Researcher: This site poses a mixed chemical problem: oily and aromatic side chains lie along strands and helices, next to loops carrying both positive and negative charges. The target is a NERD domain-containing protein from Rossellomorea, possibly just one domain of it, and the design is a 63-residue minibinder.

Target sequence: MQTEAILRRLQPPDHPKRPIIEKDLKKRRAGYNGEKAVDYHLSFLTDKKYMIFNDLKLPLAPDYFQIDSLIVTPHYSLPIEIKNIAGTLTIDPEFNQLSKHYHGIETGYPDPITQAKRQMLFLQKWFYNNKLPCPPIEFLVVFSNPSTILRMADGHRLIFPYDKMIHAQNLVSEISKLNAKYNGEENEIIDLK

Starting binder: MSEFEREQRGLALQAVEGLDDPELVERALAIVFAAMDTNAADVTYTVTSESGERVTMRFEADR

This is the structural model for those sequences.
């Protein structure tokens, strides 16, 4: 079989772990934490052939890198950084800072775009090191807390890369845009019909 | 190849069953094997099958 031929070409793991495959239809119920909320929204992509890896750690010698959620499609790969932060978040591009205001307390966070871009670059290198064709790699930063307010600092516009910071409820729409970007046929098909 | 390795390959083949894009299959299997090497504790992967059923794959430490 073609799948077994592919499997024979891959390097076996040095320190294998036993996989356990579970079918869990109850996963369609909405999650209450950040990863479960994202999983809920992703369940609406069932008409596409995707693989979704959660809490993925990949080797990049001498270290590792971690991706909160990775969507793998035939046409692109999508690492997703998930933030579950309540309150008002102000993005300040001039200081590469995300500040949170919540219950009268202001807290600074590193810019999640920088984190997401770093993980995108590590994934590209991982494909190269494993002698795999590297697909286009996109990224998103997804805010999973429904109470979060996203705000740009005064005088700044919501343009790339900050348009990649989205609420979880917009995840399917953003993935649909990515699918359209990499499909290449939708306008021509519409015209012919 | 050991019986343990054969079992792991069989379970990995089951996880990608129904996918018909060979590049997707190769990426997915390569990621699965890399994750087996790098996770010190149990890790859970969720895959969406061609039928739309959500299937959870997780890995345990050997022993």
């Amino acid at each position: 079989m073609q799948t077994e031929a592919i499997l024979r070409r891959l390097q076996p793991p040095d320190h294998p772990k036993r996989p356990i495959i579970e079918k869990d239809l109850k996963k369609r119920r909405a999650g209450y934490n950040g990863e479960k909320a994202v999983d809920y929204h992703l369940s609406f992509l069932t008409d596409k052939k995707y693989m979704i890896f959660n809490d993925l750690k990949l080797p990049l010698a001498p270290d590792y890198f971690q991706i909160d959620s990775l969507i793998v499609t035939p046409h692109y790969s999508l690492p997703i950084e998930i933030k579950n932060i309540a309150g008002t978040l102000t993005i300040d591009p001039e200081f590469n800072q995300l500040s949170k205001h919540y219950h009268g307390i202001e807290t600074g966070y590193p810019d999640p775009i920088t984190q997401a871009k770093r993980q995108m670059l590590f994934l590209q290198k991982w494909f190269y090191n494993n002698k795999l064709p590297c697909p286009p790699i996109e990224f998103l930063v997804v805010f999973s807390n429904p109470s979060t307010i996203l705000r740009m600092a005064d005088g700044h516009r919501l343009i790339f890369p900050y348009d990649k910071m989205i609420h979880a409820q917009n995840l399917v729409s953003e993935i649909s845009k990515l699918n359209a970007k990499y499909n290449g046929e939708e306008n021509e098909i519409i015209d012919l019909k | 190849m050991s019986e343990f390795e054969r079992e792991q390959r069989g379970l990995a083949l089951q996880a990608v069953e129904g996918l018909d894009d060979p590049e997707l299959v190769e990426r997915a299997l390569a990621i699965v094997f890399a994750a087996m090497d790098t996770n010190a504790a149990d890790v859970t992967y969720t895959v969406t099958s061609e039928s739309g059923e959500r299937v959870t794959m997780r890995f345990e430490a050997d022993r």

Modeller: No binder here has been made or tested; structures and binding effects alike are predictions.

Researcher: Does the combination of Gly10→Ala, Thr44→Arg, Tyr45→Leu and Thr48→Val make the binder less effective?

Modeller: No, it is predicted to be more effective, and becomes the running best. On the binder's first strand, Arg44 gains a salt bridge to target Asp39 and a backbone hydrogen bond to Asn54, though it sits near the like-charged Lys36. Val48 pairs its backbone with target Tyr50, and Leu45 adds target Met51 to the existing Phe53 contact. Ala10, in the first helix, has no steady contact. Better strand pairing may explain the gain, but no single edit can be credited.

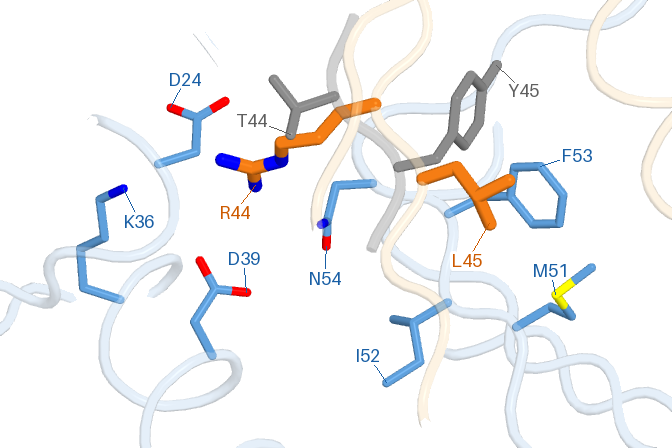
Thr44→Arg and Tyr45→Leu near target Asp39, Met51, Phe53 and Asn54, with old side chains gray, new ones orange and target residues blue. Only one of the repeated predictions is pictured each time, with dashes for its possible hydrogen bonds; the text goes by what most predictions agree on, which may be fewer bonds.

Researcher: Any binding benefit from Glu7→Phe, Ala35→Lys, Val48→Ile and Arg58→Phe together?

Modeller: None; they are a large predicted liability. Phe7 finds target His15, Arg18 and Ile21, Phe58 meets target Leu25, and Ile48 keeps the strand pairing while adding target Leu45. Lys35 has no steady partner where alanine grazed the surface, and the binder shifts. The contacts don't single out a culprit.

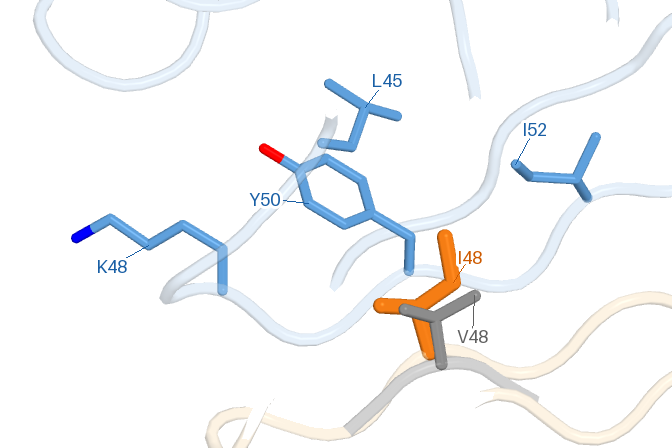
Val48→Ile beside target Leu45, Tyr50 and Ile52.

Researcher: Compared with the running best, does the Glu50→Leu version have improved binding?

Modeller: No, predicted binding declines. In the loop after the binder's first strand, Glu50 lies against target Asp47, Lys48 and Lys49, with a backbone hydrogen bond to Asp47. Leucine keeps only Lys49, and binder Val48 loses its backbone bond too. An acid probably suits these lysines better.

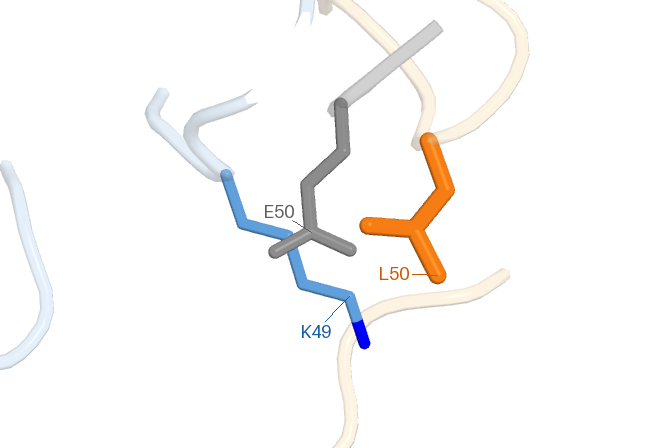
Glu50→Leu beside target Lys49.

Researcher: Is Leu45→Asn an upgrade?

Modeller: No, a predicted sidegrade, so leucine stays. Leu45 rests on target Met51 and Phe53, whereas asparagine only grazes Met51. Binder Val48 loses its backbone bond, while binder Glu7 gains a salt bridge to target Arg18. The tie suggests that oily packing here is not essential.

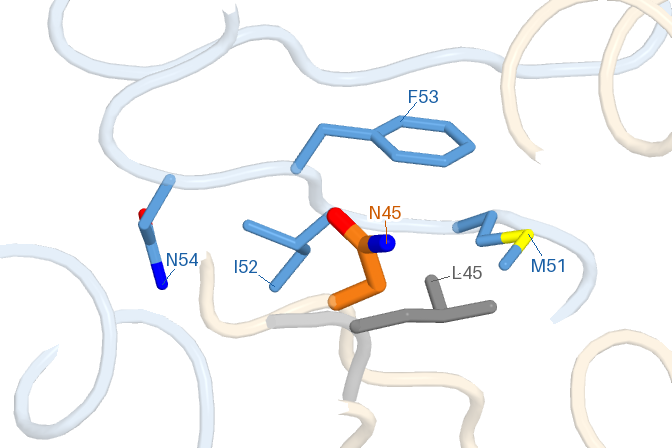
Leu45→Asn near target Met51 and Phe53.

Researcher: Does Thr38→Ile make the binder less effective?

Modeller: No, more effective in the prediction, and it is carried forward. At the end of the binder's second helix, threonine touches target Leu58 and Pro59. Isoleucine keeps both and reaches Lys57 as the pose adjusts. Replacing a hydroxyl with more hydrocarbon plausibly suits this largely nonpolar patch.

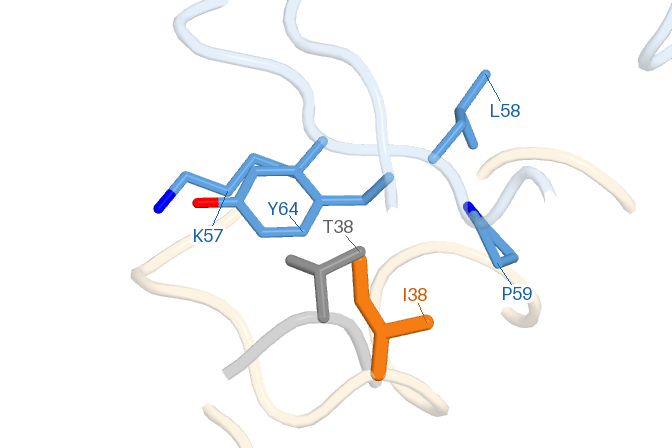
Thr38→Ile beside target Lys57, Leu58 and Pro59.

Researcher: Any benefit from combining Val32→Glu, Ala34→Arg, Ile38→Leu and Leu45→Trp?

Modeller: None. Predicted binding is far worse. Arg34 adds a hydrogen bond to target Asn130 and Leu38 keeps isoleucine's partners, but Trp45 loses target Met51, and Glu32 puts a charge against target Phe53. The binder moves, and its Val48 and Glu50 lose contacts. Charge against that ring or added bulk could be responsible; the trial cannot separate them.

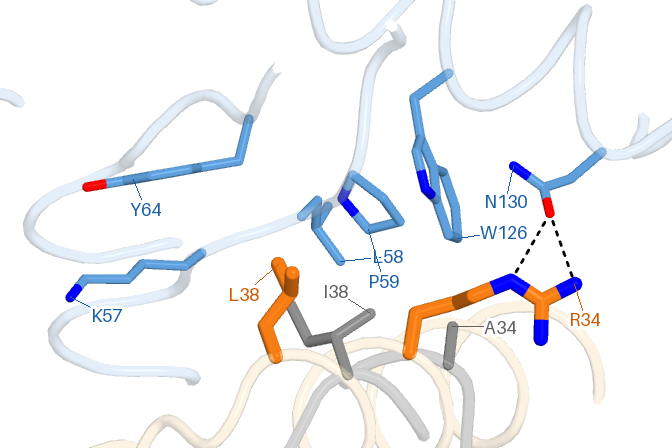
Ile38→Leu and Ala34→Arg near target Leu58, Pro59, Trp126 and Asn130.

Researcher: Does the Ala28→Lys version bind better than the running best?

Modeller: No, predicted binding declines steeply. Ala28, in the second helix, sits against target Met51. With lysine, the model cannot place the binder reliably. A long, charged side chain probably fits poorly where a methyl group meets an oily surface.

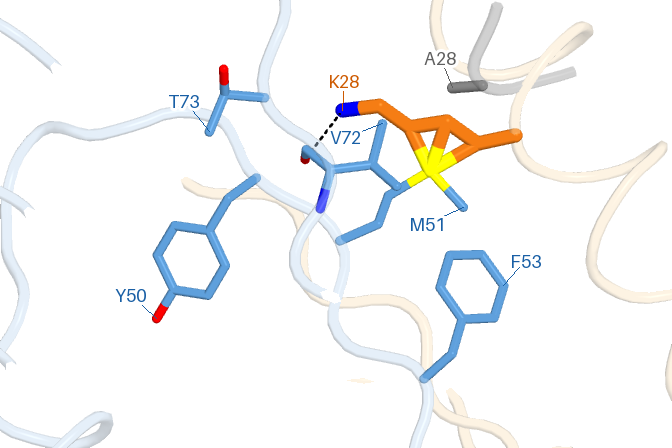
Ala28→Lys near target Met51, Phe53 and Val72.

Researcher: Is Glu26→Trp an upgrade?

Modeller: No, more of a sidegrade in the model, and it is not kept. Glu26, in the same helix, touches target Leu132. Tryptophan adds Pro133, but the binder shifts and its Val47 leaves target Met51. The gain and loss may cancel.

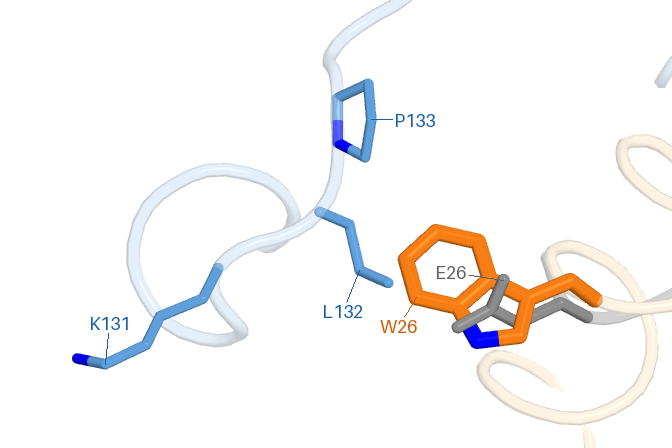
Glu26→Trp beside target Leu132 and Pro133.

Researcher: Does Ala34→Ser render the binder less effective?

Modeller: No, it is expected to be more effective, and joins the running best. Serine keeps alanine's contacts from the second helix to target Pro59 and Trp126, and adds a hydrogen bond to Trp126 as the pose changes. Its hydroxyl likely helps by supplying a polar partner with little extra bulk.

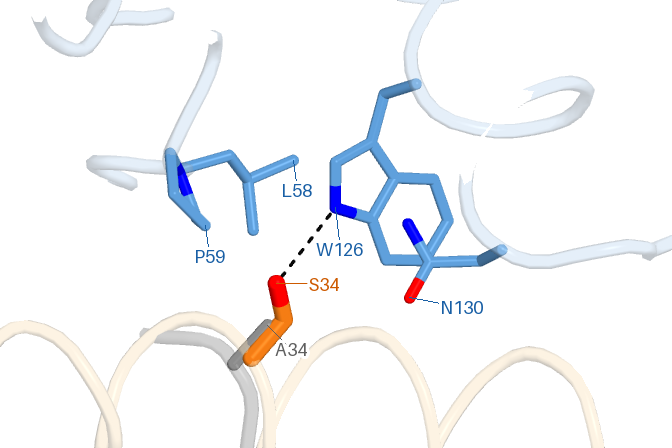
Ala34→Ser beside target Pro59 and Trp126.

Researcher: Any binding benefit from Arg27→Leu?

Modeller: No predicted benefit, no harm, so arginine stays. From the second helix, Arg27 hydrogen-bonds to the backbone of target Thr73 and Pro74 and touches Phe127. Leucine gives up those bonds but lies against both Trp126 and Phe127. The binder shifts and loses a few other contacts, so the new nonpolar packing may simply compensate.

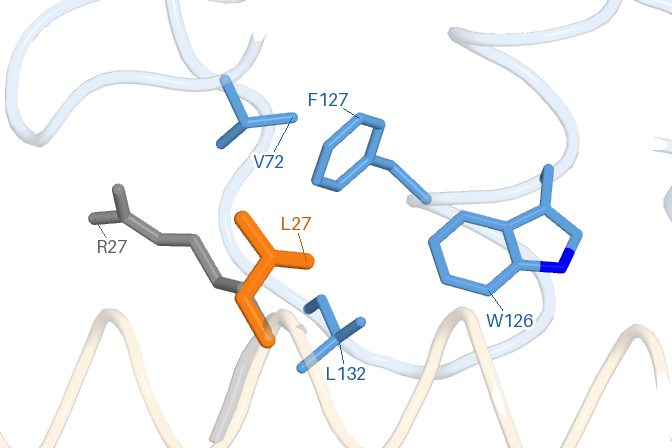
Arg27→Leu near target Val72, Trp126 and Phe127.

Researcher: Against the running best, does Val32→Ala improve binding?

Modeller: Yes, computed binding improves, and the edit is kept. Both side chains meet target Phe53 from the second helix. Elsewhere, binder Arg27 loses its bond to target Pro74, and binder Leu45 leaves target Met51. The contacts don't explain the gain, though a smaller side chain may sit more easily against the ring.

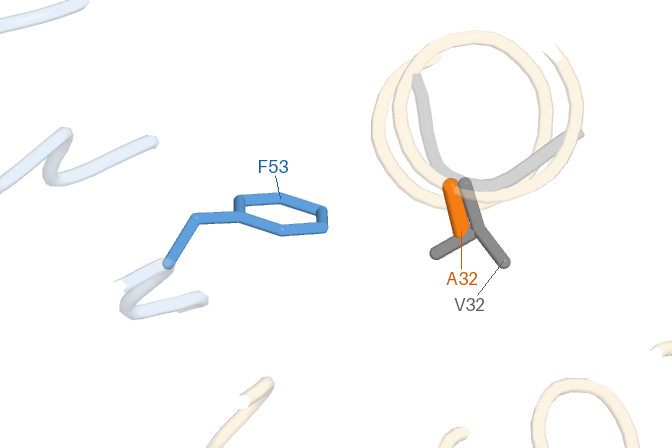
Val32→Ala beside target Phe53.

Researcher: Is the set Asp21→His, Leu24→Phe, Ala28→Lys and Ala40→Gln an upgrade?

Modeller: No, a large predicted downgrade, with no reliable placement of the binder. In the running best, loop residues Asp21 and Ala40 touch target Pro74 and Lys57 respectively, while Leu24 nestles among target Lys49, Met51, Val72, Thr73 and Pro74. Ala28→Lys has the same effect alone, so it may suffice here, leaving the other edits unjudged.

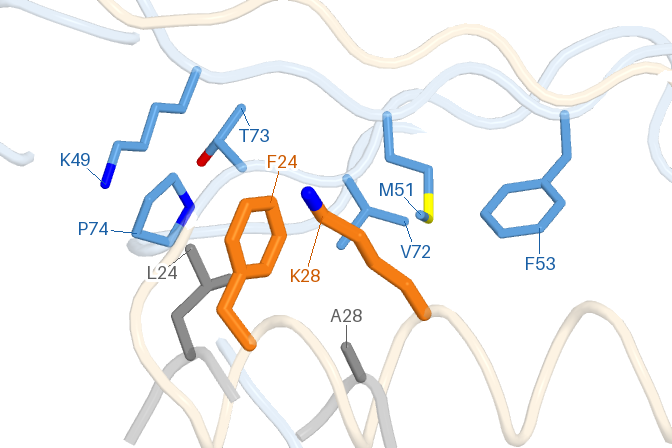
Leu24→Phe and Ala28→Lys near target Met51, Phe53, Val72 and Pro74.

Researcher: Does Glu50→Asp make the binder less effective?

Modeller: No; it is modelled as about equally effective, and glutamate stays. The shorter acid loses the backbone bond to target Asp47, but still touches Lys48 and forms a salt bridge with Lys49. Set beside the leucine result, this suggests charge matters more than length.

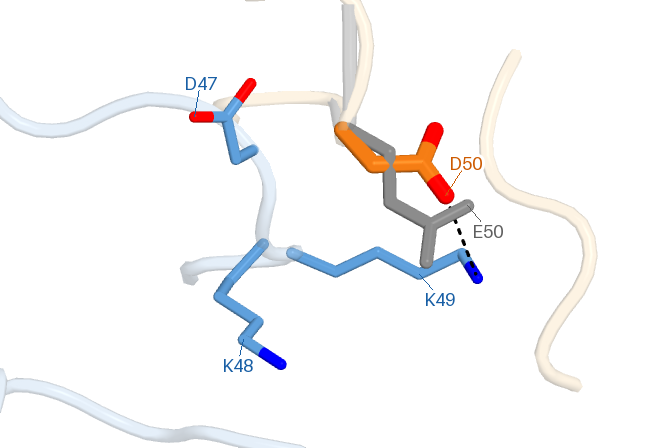
Glu50→Asp beside target Asp47, Lys48 and Lys49.

Researcher: Any benefit from Glu50→Met?

Modeller: None. It is a predicted liability. Methionine holds none of glutamate's contacts with the target loop. The binder shifts, gaining contacts through its second strand but losing the salt bridge from its Arg44 to target Asp39. Both nonpolar replacements fare worse, which again points to the acid.

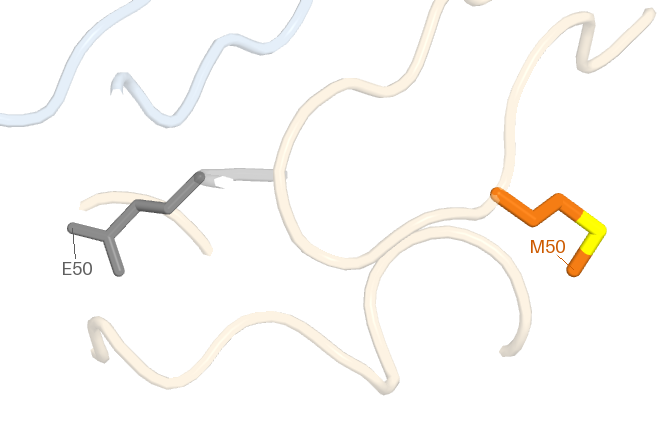
Glu50→Met, with no target residue close enough to be drawn.

Researcher: Does the Ile31→Val version improve on the running best?

Modeller: No, predicted binding is on a par, so isoleucine remains. Ile31 reaches from the second helix into a cluster of target Phe53, Leu56, Leu58 and Trp126. Valine, one carbon smaller, loses only Leu58, apparently keeping enough nonpolar contact.

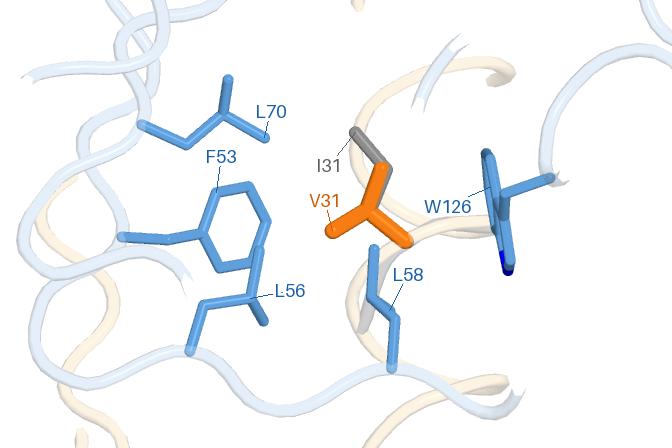
Ile31→Val among target Phe53, Leu56, Leu58 and Trp126.

Researcher: Is Leu19→Phe an upgrade?

Modeller: No, a predicted downgrade. In the loop between the binder's helices, Leu19 touches target Met51, and phenylalanine adds Lys49. Binder Arg27 leaves target Val72 but regains its bond to Pro74, and binder Leu45 regains target Met51. These contacts offer no clear reason for the decline.

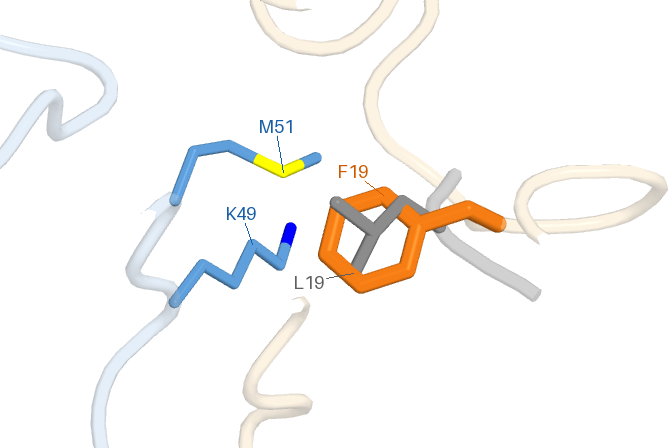
Leu19→Phe beside target Lys49 and Met51.

Researcher: Which design comes out best overall?

Modeller: The one carrying Gly10→Ala, Val32→Ala, Ala34→Ser, Thr38→Ile, Thr44→Arg, Tyr45→Leu and Thr48→Val. It is predicted to bind far better than the start, with a confidently modelled interface.

Final binder: MSEFEREQRALALQAVEGLDDPELVERALAIAFSAMDINAADVRLTVVSESGERVTMRFEADR

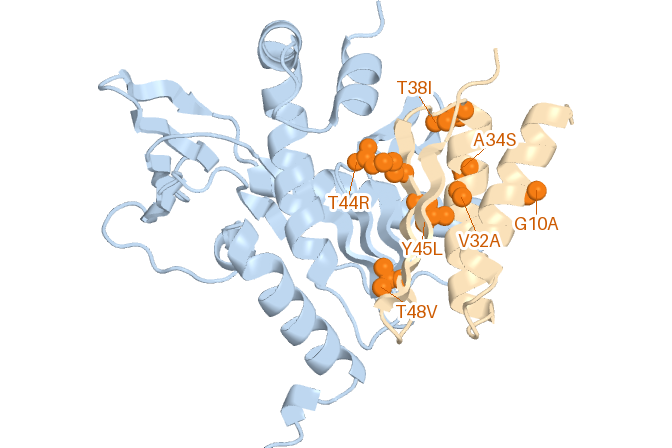
The whole final complex, with the target pale blue, the binder pale orange and side chains that differ from the start as orange spheres.

Researcher: What does this target want from a binder?

Modeller: The predictions favor a helix and a strand lying together over target Met51 and Phe53. On the helix, Leu24 and Ile31 supply oily packing, with valine tolerated at 31. Alanine suits positions 28 and 32, serine at 34 offers a hydrogen bond to target Trp126, and isoleucine at 38 covers target Lys57 to Pro59. On the strand, Arg44, Thr46 and Val48 pair their backbones with target Asn54, Ile52 and Tyr50, and Arg44 also meets target Asp39. Just beyond, an acid is favored at position 50, beside the target's lysines.

Binder positions 26, 27 and 45 each tolerate a very different side chain. The predictions argue against lysine at 28, leucine or methionine at 50, and phenylalanine at 19, and against assuming that extra contacts alone make a better binder.